# Reshaping an antibody interface against 8-oxo-dGTP diphosphatase

The starting design was an antibody Fv directed at a bacterial 8-oxo-dGTP diphosphatase.

Target sequence: MVPVLAAIILNHDGSVLLAQRRPDKTNPLKWEFPGGKLKVKESPEYCLTREIEEELGLKIAVRQLFSAVNYSYPHENILLLAYFAELMTGSLRLSDHKEIRWVPIEKLVNYELSPADIPIVEKLVENFKGSYPSLFSL

Starting design: VH: QVQLVQSGAEMKKPGASVKVSCKASGYIFTDFLIHWVRQAPGQGLEWMGWINPDNGKTNYAQKFQDWVTMTRDTSINTAYMELRLRSDDTAVYYCARLIVHFFKPALGDWGQGTLVTVSS VL: DIQMTQSPSFLSASVGDRVTITCRASQGIKKYLAWYQQKPGKAPKLLIYAADTLYRGVPSRFGGSGSGTEFTLTISSLQPEDFATYYCQQVYSKTLTFGPGTKVEIK

Predicted complex (target, then binder):
């Protein structure tokens, strides 16, 4: 089982960053929370700060673990650990992704997500509806 | 940088209507609720309601339910508040963007305010 | 509607003083409370959300606490630029309501 970390990066207005995978990658053009594989002797906080700066040019402050997803691909089983993070600084530079978008939690369901990210988004939306029902008023 | 820029001051008589505009920039207009809040001279803040710019849905405080209409034009990133005026409606009218950070809402960005004066 | 009250309505304090403003809700609102600062002739500014969390760019001398029906805003060392009116607002129900305000004057 391979530990993979993901950052649920919050802007100051509470929108979260989704990143679109390149067409030449696995799960091509799917949207995901950015991150990467945990390296030997690396803390989750350091892993995420390093990966996000490398991939996106952003500096983040890593907060609490939000969700863990045990996902099985045909050739690899991963443990996806999704942490909340706050955007601090940085100028966006894309190196590994086709596009990024800042998305309010309620609209995350409108995106074609990588399969392992789907349970994370479902939990985010469920918690959001329970915390602020008037934002979801129909 | 998020900005909410409101239309200029208005002078009106009782029975007229006023339509205050609030032009948004620096974010995706349809992603956040716009609230309207007023403040009579020397008085506190009074919440009037909100509009969801994505679908045009509104929620009005009961006091304003038959008097206010909130609309938007997504092609120019502008919200509107229209009020049928009575003599006690003199106030500064603010628009504000609702943000939700870690599942907790607050009015994070405010327009500069629009003075509406109602004189007989 | 959830009624909000504030006390005191008015206070006068010296630079360097610790100032405490109280806000009460007519029913439980958990931590769904925000605090705003408004200076004369200006729009309100968000200070605190979630009862106790400082908004970005707000000086650390401001603090919030409380849950349920009672909340406080504290200024640990009052500065000249803190002359303003402070409003609480419940953000729990479908109809959002403000407290009546607390005007802070510096002696």
């Amino acid at each position: 089982m391979v530990p993979v970390l993901a950052a649920i990066i919050l802007n100051h207005d509470g929108s979260v960053l989704l990143a679109q995978r390149r067409p030449d990658k696995t799960n091509p053009l799917k949207w995901e929370f950015p991150g990467g594989k945990l390296k030997v002797k690396e803390s989750p906080e350091y892993c995420l700060t390093r990966e996000i700066e490398e991939e996106l040019g952003l500096k983040i402050a890593v907060r609490q673990l939000f969700s863990a997803v045990n996902y099985s691909y045909p050739h690899e089983n991963i443990l996806l650990l999704a942490y909340f993070a706050e955007l601090m600084t940085g100028s966006l530079r894309l190196s590994d992704h086709k596009e990024i978008r800042w998305v309010p939690i309620e609209k995350l369901v409108n995106y074609e997500l990588s399969p392992a990210d789907i349970p994370i988004v479902e939990k985010l939306v469920e918690n959001f509806k329970g915390s602020y029902p008037s934002l979801f008023s129909l | 940088q998020v900005q909410l820029v409101q239309s200029g001051a208005e002078m009106k008589k009782p029975g007229a209507s006023v339509k205050v505009s609030c032009k948004a920039s620096g974010y995706i207009f349809t992603d956040f609720l716009i609230h309207w809040v007023r403040q009579a001279p020397g008085q506190g803040l009074e919440w009037m309601g909100w509009i969801n710019p994505d679908n045009g849905k509104t929620n009005y405080a009961q006091k304003f339910q038959d008097w206010v209409t909130m609309t938007r034009d997504t092609s120019i990133n502008t919200a509107y508040m229209e009020l049928r005026l009575r003599s006690d409606d003199t106030a500064v009218y603010y628009c504000a963007r609702l943000i939700v950070h870690f599942f907790k809402p607050a009015l994070g960005d405010w327009g500069q305010g629009t003075l509406v004066t109602v004189s007989s | 509607d959830i009624q909000m009250t504030q006390s005191p309505s008015f206070l006068s304090a010296s630079v360097g003083d610790r100032v405490t403003i109280t806000c009460r809700a007519s029913q439980g609102i958990k931590k769904y409370l925000a605090w705003y600062q408004q200076k004369p002739g200006k729009a309100p500014k968000l200070l605190i959300y979630a009862a106790d969390t400082l908004y970005r760019g707000v000086p650390s001398r401001f603090g919030g606490s409380g849950s349920g029906t009672e909340f406080t805003l504290t200024i640990s060392s009052l500065q000249p630029e803190d002359f303003a009116t402070y409003y609480c607002q419940q953000v729990y129900s479908k109809t959002l309501t403000f407290g009546p305000g607390t005007k802070v004057e510096i002696k």

Numbering runs sequentially along each chain; antibody residues are marked VH or VL, and unmarked contact partners belong to the target. All structures and binding outcomes were computed, and none was measured.

CDR-H3 dominated the starting interface. VH R97 through H101 gathered around the target's H12–G14 turn, VH F102 lay on strand residues L10, F84 and E86, and VH F103 reached the helices bearing I105 and F128. VH D31 and D54 formed salt bridges with target K107, while VL touched H12 and S131. Each mutant was built on and compared with the baseline, the best design up to that point.

## 1. VH H101F, F102Y and F103Y

Predicted affinity increased, making this the new baseline. VH F101 kept histidine's contacts with H12 and G14 and added L10 and E86. The new hydroxyls formed hydrogen bonds, VH Y102 with E86 and VH Y103 with the L124 backbone. Any of these changes could have contributed.

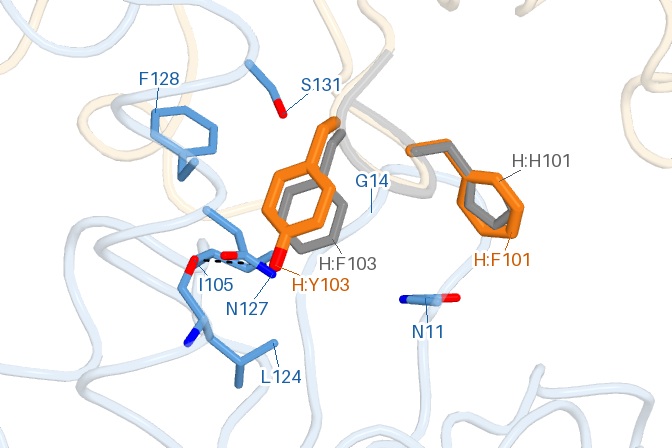
VH F103Y and H101F near target G14, L124 and F128, with old side chains gray, new ones orange and target residues blue. Dashes in these pictures mark polar contacts in a single prediction; a bond that most other predictions lack is treated as absent in the text.

## 2. VH L33Q, F101S and Y102F

The calculation disfavored this mutant. Glutamine at VH 33 gave up leucine's packing against L135 and L138, the small serine at VH 101 only grazed the turn, and VH F102 lacked the hydroxyl that bonded to E86.

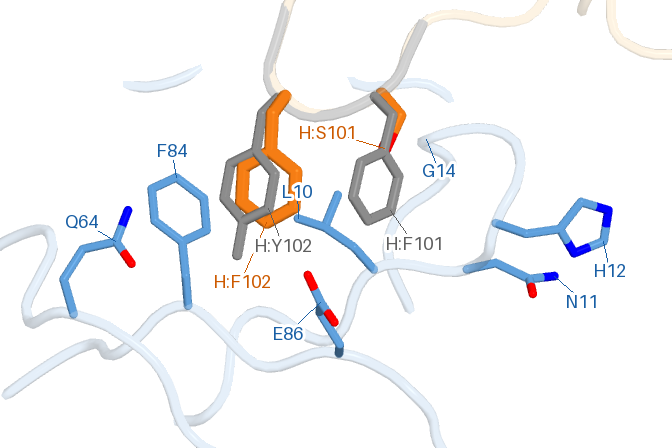
VH Y102F and F101S beside target L10, H12, G14, F84 and E86.

## 3. VH N52L and P105D, with VL R56P

Predicted affinity decreased sharply, and no reliable binding pose emerged. In the baseline, VH N52 skimmed L138, VH P105 rested on Y132 and VL R56 lay against H12. Exchanging prolines may have disturbed the loops, but the cause remained unresolved.

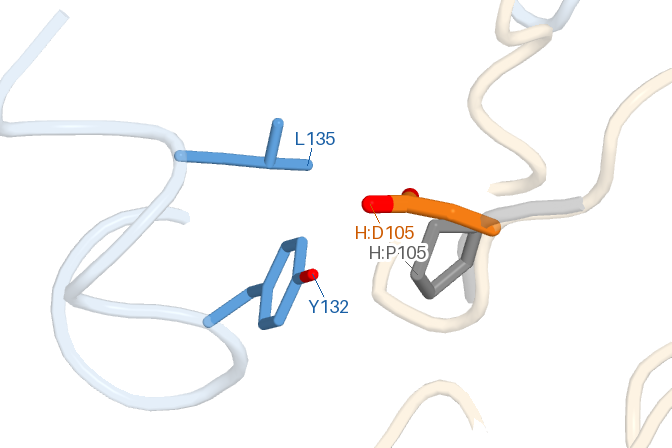
VH P105D laid onto the baseline pose, near target Y132 and L135.

## 4. VH F101N

This mutation was expected to reduce affinity. Asparagine hydrogen-bonded to the H12 backbone and still touched G14, but lost L10 and E86. The polar bond apparently could not replace the broad surface of an aromatic ring.

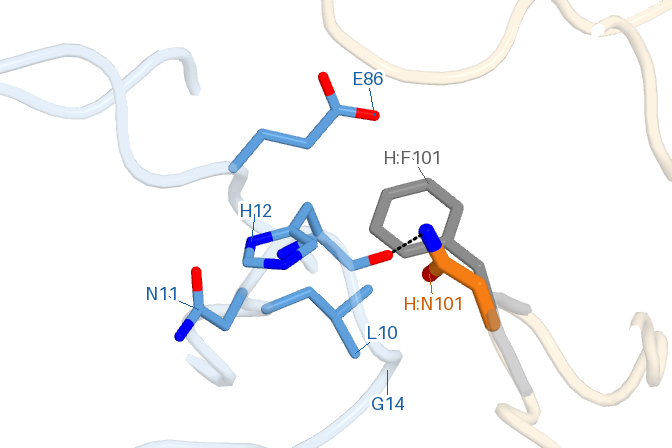
VH F101N among target L10, H12, G14 and E86.

## 5. VH V100L and VL K94M

Predicted affinity was essentially unchanged. VH L100 preserved the backbone hydrogen bond with D13 and added Y132, while VL M94 packed against S134, L135 and L138, where lysine had only brushed S134. This extra nonpolar contact brought no evident benefit, so the baseline stayed.

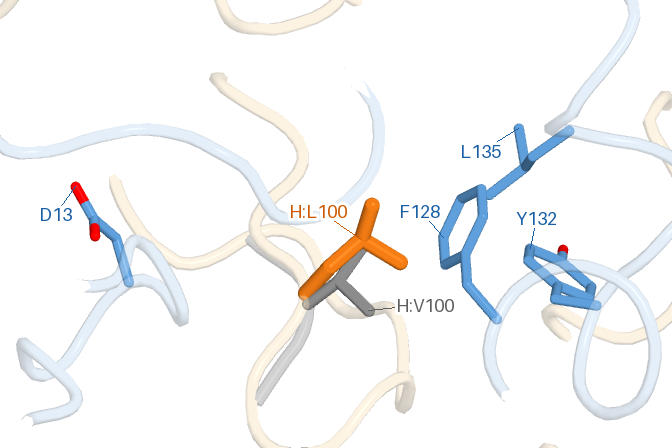
VH V100L with target D13, F128, Y132 and L135.

## 6. VH D54E

The calculation showed no real preference, and aspartate was retained. Both acids formed a salt bridge with K107, whose flexible side chain could presumably accommodate either length.

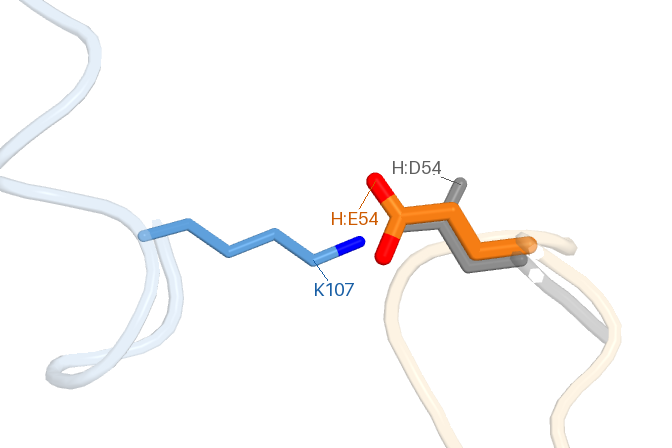
VH D54E opposite target K107.

## 7. VH T30F and D31S, with VL Y55N

The modelled interface deteriorated severely, leaving no dependable pose. The VH T30 backbone had hydrogen-bonded to K107, and VH D31 had paired with that lysine and touched P104; VL Y55 had been peripheral. Removing the acid was a plausible cause, though it was not tested alone.

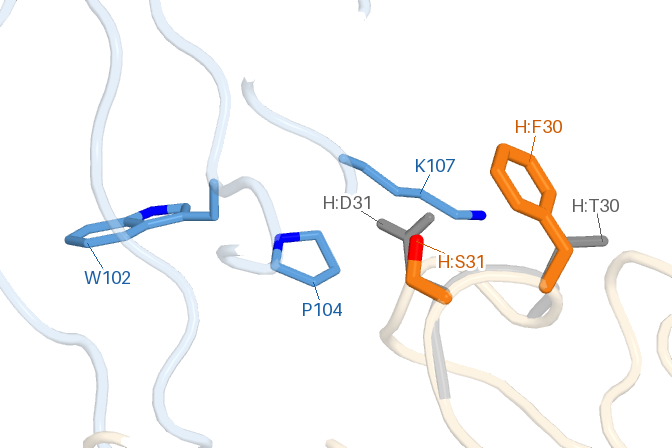
VH D31S and T30F laid onto the baseline pose, beside target W102, P104 and K107.

## 8. VH Y102L and P105I

These mutations were predicted to diminish binding greatly, and the antibody could not be placed with confidence. Leucine lacked the ring and hydroxyl that VH Y102 had presented to L10, F84 and E86. Isoleucine removed proline's backbone constraint beside Y132. Either loss might have unsettled CDR-H3.

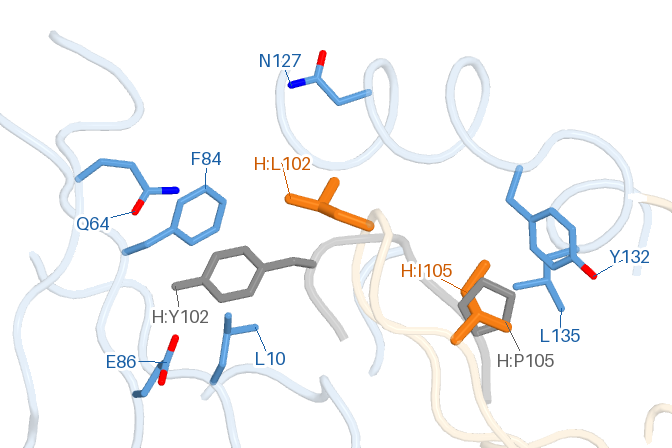
VH Y102L and P105I laid onto the baseline pose, with target L10, F84, E86 and Y132.

## 9. VH N52Y, I99R and Y103S

This mutant was strongly disfavored by the calculation and yielded no trustworthy pose. Serine removed the ring that had contacted I105, N127, F128 and S131, a likely liability. Larger residues also replaced VH I99 beside D13 and VH N52 near L138, obscuring individual effects.

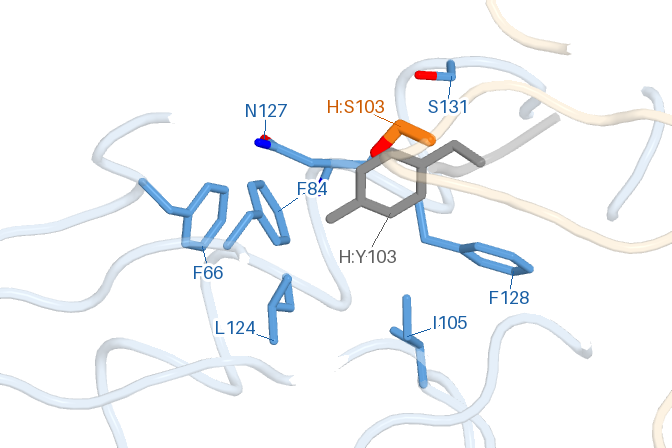
VH Y103S with target I105, L124, N127, F128 and S131.

## 10. VH F101Y and Y103F

Predicted affinity held roughly steady, and the baseline stood. VH Y101 kept L10, H12 and G14 but lost E86. VH F103 surrendered the L124 backbone bond while packing against F84 and L124. The rings seemed more important than their hydroxyls, although opposing effects could have cancelled.

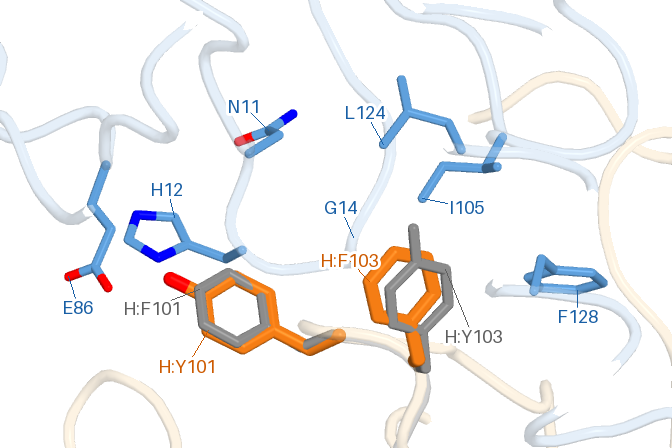
VH Y103F and F101Y near target H12, G14, E86, L124 and F128.

## 11. VH V100K

This mutation was predicted to boost binding and entered the baseline. Lysine preserved the backbone bond with D13, lay along F128 and Y132, and formed a new salt bridge with E106. Leucine had also reached Y132 in mutant 5 without a gain, suggesting that the charge pair made the difference.

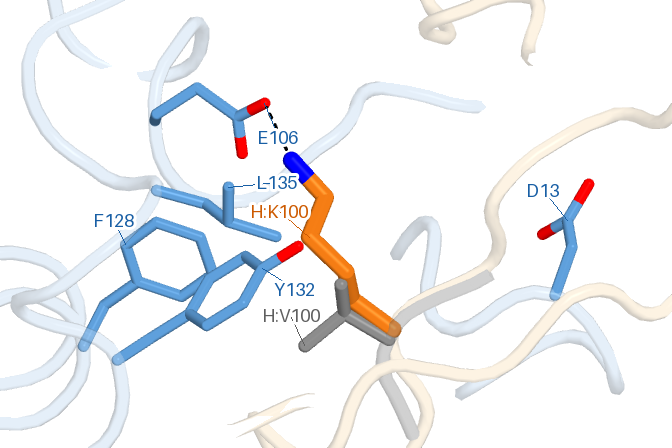
VH V100K with target D13, E106, F128 and Y132.

## 12. VH D54S, I99V and P105R

Predicted affinity fell steeply, with no credible pose to inspect. Serine removed an acidic partner of K107, valine shortened the side chain against D13, and arginine put a large charged group in proline's place beside Y132. Their effects could not be separated.

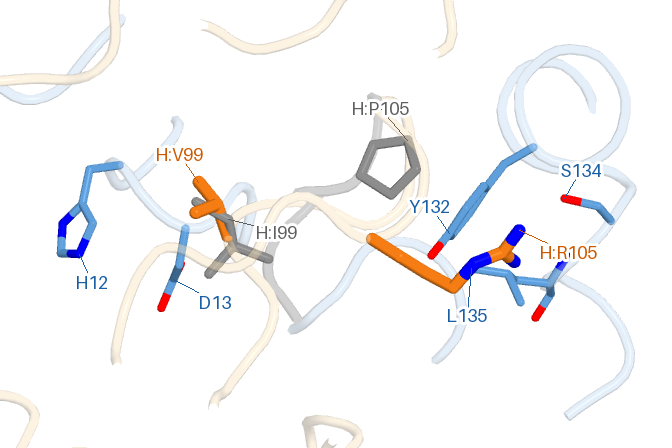
VH P105R and I99V laid onto the baseline pose, near target D13, Y132 and L135.

## 13. VH F32Q and Y102F, with VL L96Q

The modelled interface deteriorated. VH Q32 only grazed D13, where phenylalanine had packed, and VL Q96 lost leucine's faint contact with L135. VH F102 kept its packing but not the E86 hydrogen bond. As in mutant 2, losing that hydroxyl accompanied a decline without being isolated.

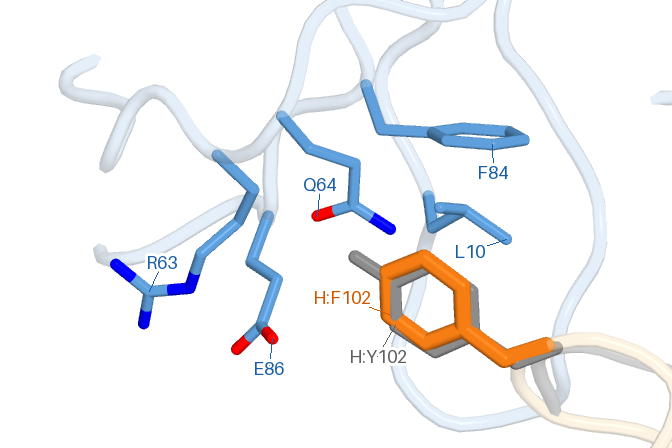
VH Y102F against target L10, F84 and E86.

## 14. VH Y103L

Predicted affinity decreased. Leucine retained I105 and F128 but lost N127, S131 and L124, including the backbone hydrogen bond. Since phenylalanine had been tolerated in mutant 10, the missing ring probably mattered more than the missing hydroxyl.

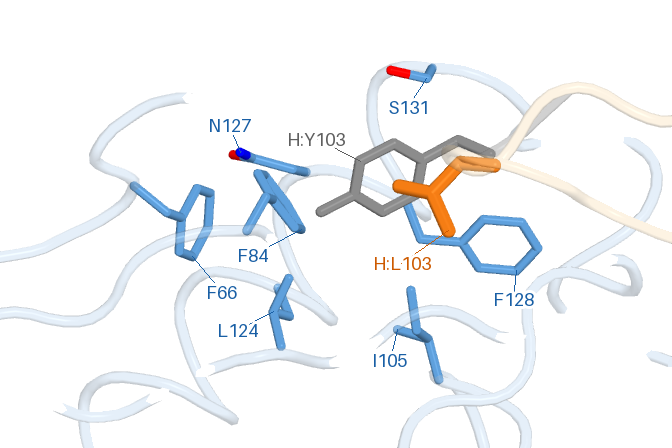
VH Y103L among target I105, L124, N127, F128 and S131.

## 15. VH L33N and W50L

The pair was expected to enhance affinity and was carried forward. VH N33 kept contact with L138 and added hydrogen bonds to the backbone of S137 and L138, which glutamine had not made in mutant 2. VH L50 largely released tryptophan's contact with L138, while VH L98 gained it and VH K100 bonded to the L135 backbone. The smaller residue may have let the target's tail settle, but neither mutation was tested alone.

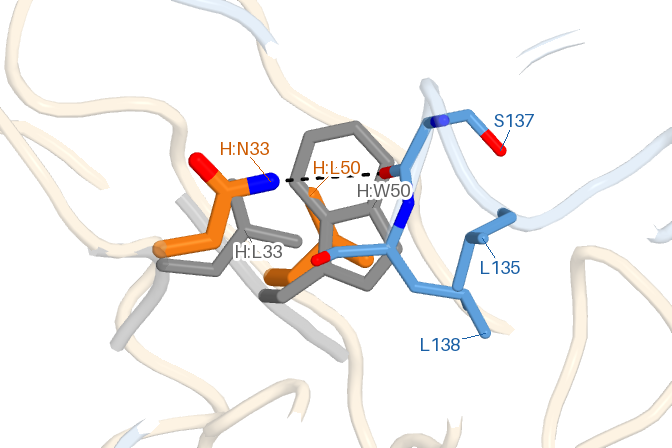
VH L33N and W50L beside target L135, S137 and L138.

## 16. VH P105L and VL Y32F

The modelled interface deteriorated markedly, and the pose shifted. VH L105 kept Y132 and L135 but lost L138, and VL F32 could no longer hydrogen-bond to the S131 backbone. VH N33 also lost its hold on the tail, suggesting that the disturbance spread beyond the mutated sites.

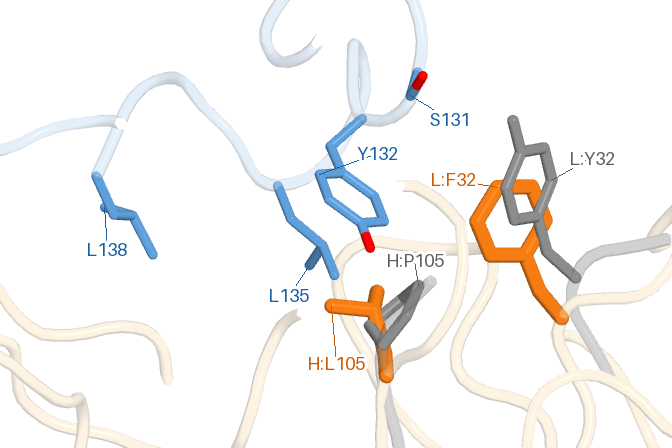
VH P105L and VL Y32F with target S131, Y132, L135 and L138.

## 17. VH K100T and Y103W, with VL V91E

These mutations were expected to reduce affinity substantially. VH T100 kept the D13 backbone bond but lost E106, F128 and L135. VH W103 packed more widely yet lacked the L124 hydrogen bond, and VL E91 lost valine's backbone bond to Y132. With the VH N33 bonds also gone, broader packing apparently could not compensate.

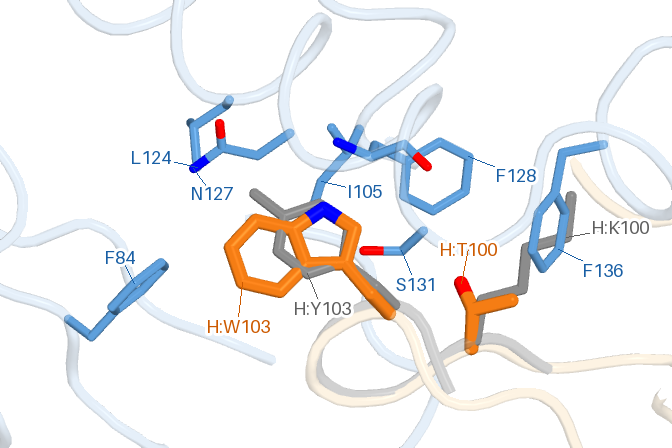
VH Y103W and K100T near target I105, L124, F128 and F136.

## What the predictions favor

Mutant 15 was the best design, carrying VH L33N, W50L, V100K, H101F, F102Y and F103Y. Its interface was modelled with confidence, and the calculation strongly favored it over the start.

Final design: VH: QVQLVQSGAEMKKPGASVKVSCKASGYIFTDFNIHWVRQAPGQGLEWMGLINPDNGKTNYAQKFQDWVTMTRDTSINTAYMELRLRSDDTAVYYCARLIKFYYKPALGDWGQGTLVTVSS VL: DIQMTQSPSFLSASVGDRVTITCRASQGIKKYLAWYQQKPGKAPKLLIYAADTLYRGVPSRFGGSGSGTEFTLTISSLQPEDFATYYCQQVYSKTLTFGPGTKVEIK

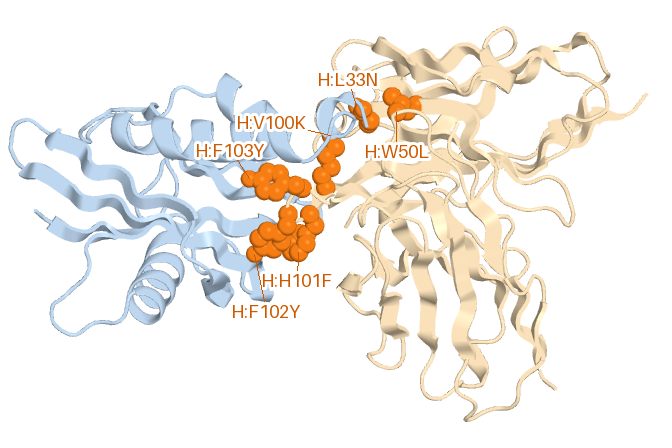
The final complex, with the target pale blue, the antibody pale orange and side chains that differ from the start as orange spheres.

The predictions favored an aromatic run in CDR-H3: phenylalanine or tyrosine at VH 101 over the H12–G14 turn, tyrosine at VH 102 facing E86, and tyrosine or phenylalanine at VH 103 against I105 and F128. They also favored complementary charges, with VH K100 reaching E106. The best design kept VH R97 against D13 and acids at VH 31 and 54 beside K107, with either acid accepted at VH 54. At the target's tail, VH N33 paired with VH L50 was preferred for its backbone hydrogen bonds.

The clearest changes to avoid were replacing the ring at VH 101 or 103 with a smaller, nonaromatic side chain. Every mutant that replaced VH P105 or Y102, removed an acid beside K107 or dropped the VL Y32 hydroxyl was also disfavored, although always alongside other mutations. Added nonpolar contact did not by itself ensure higher predicted affinity.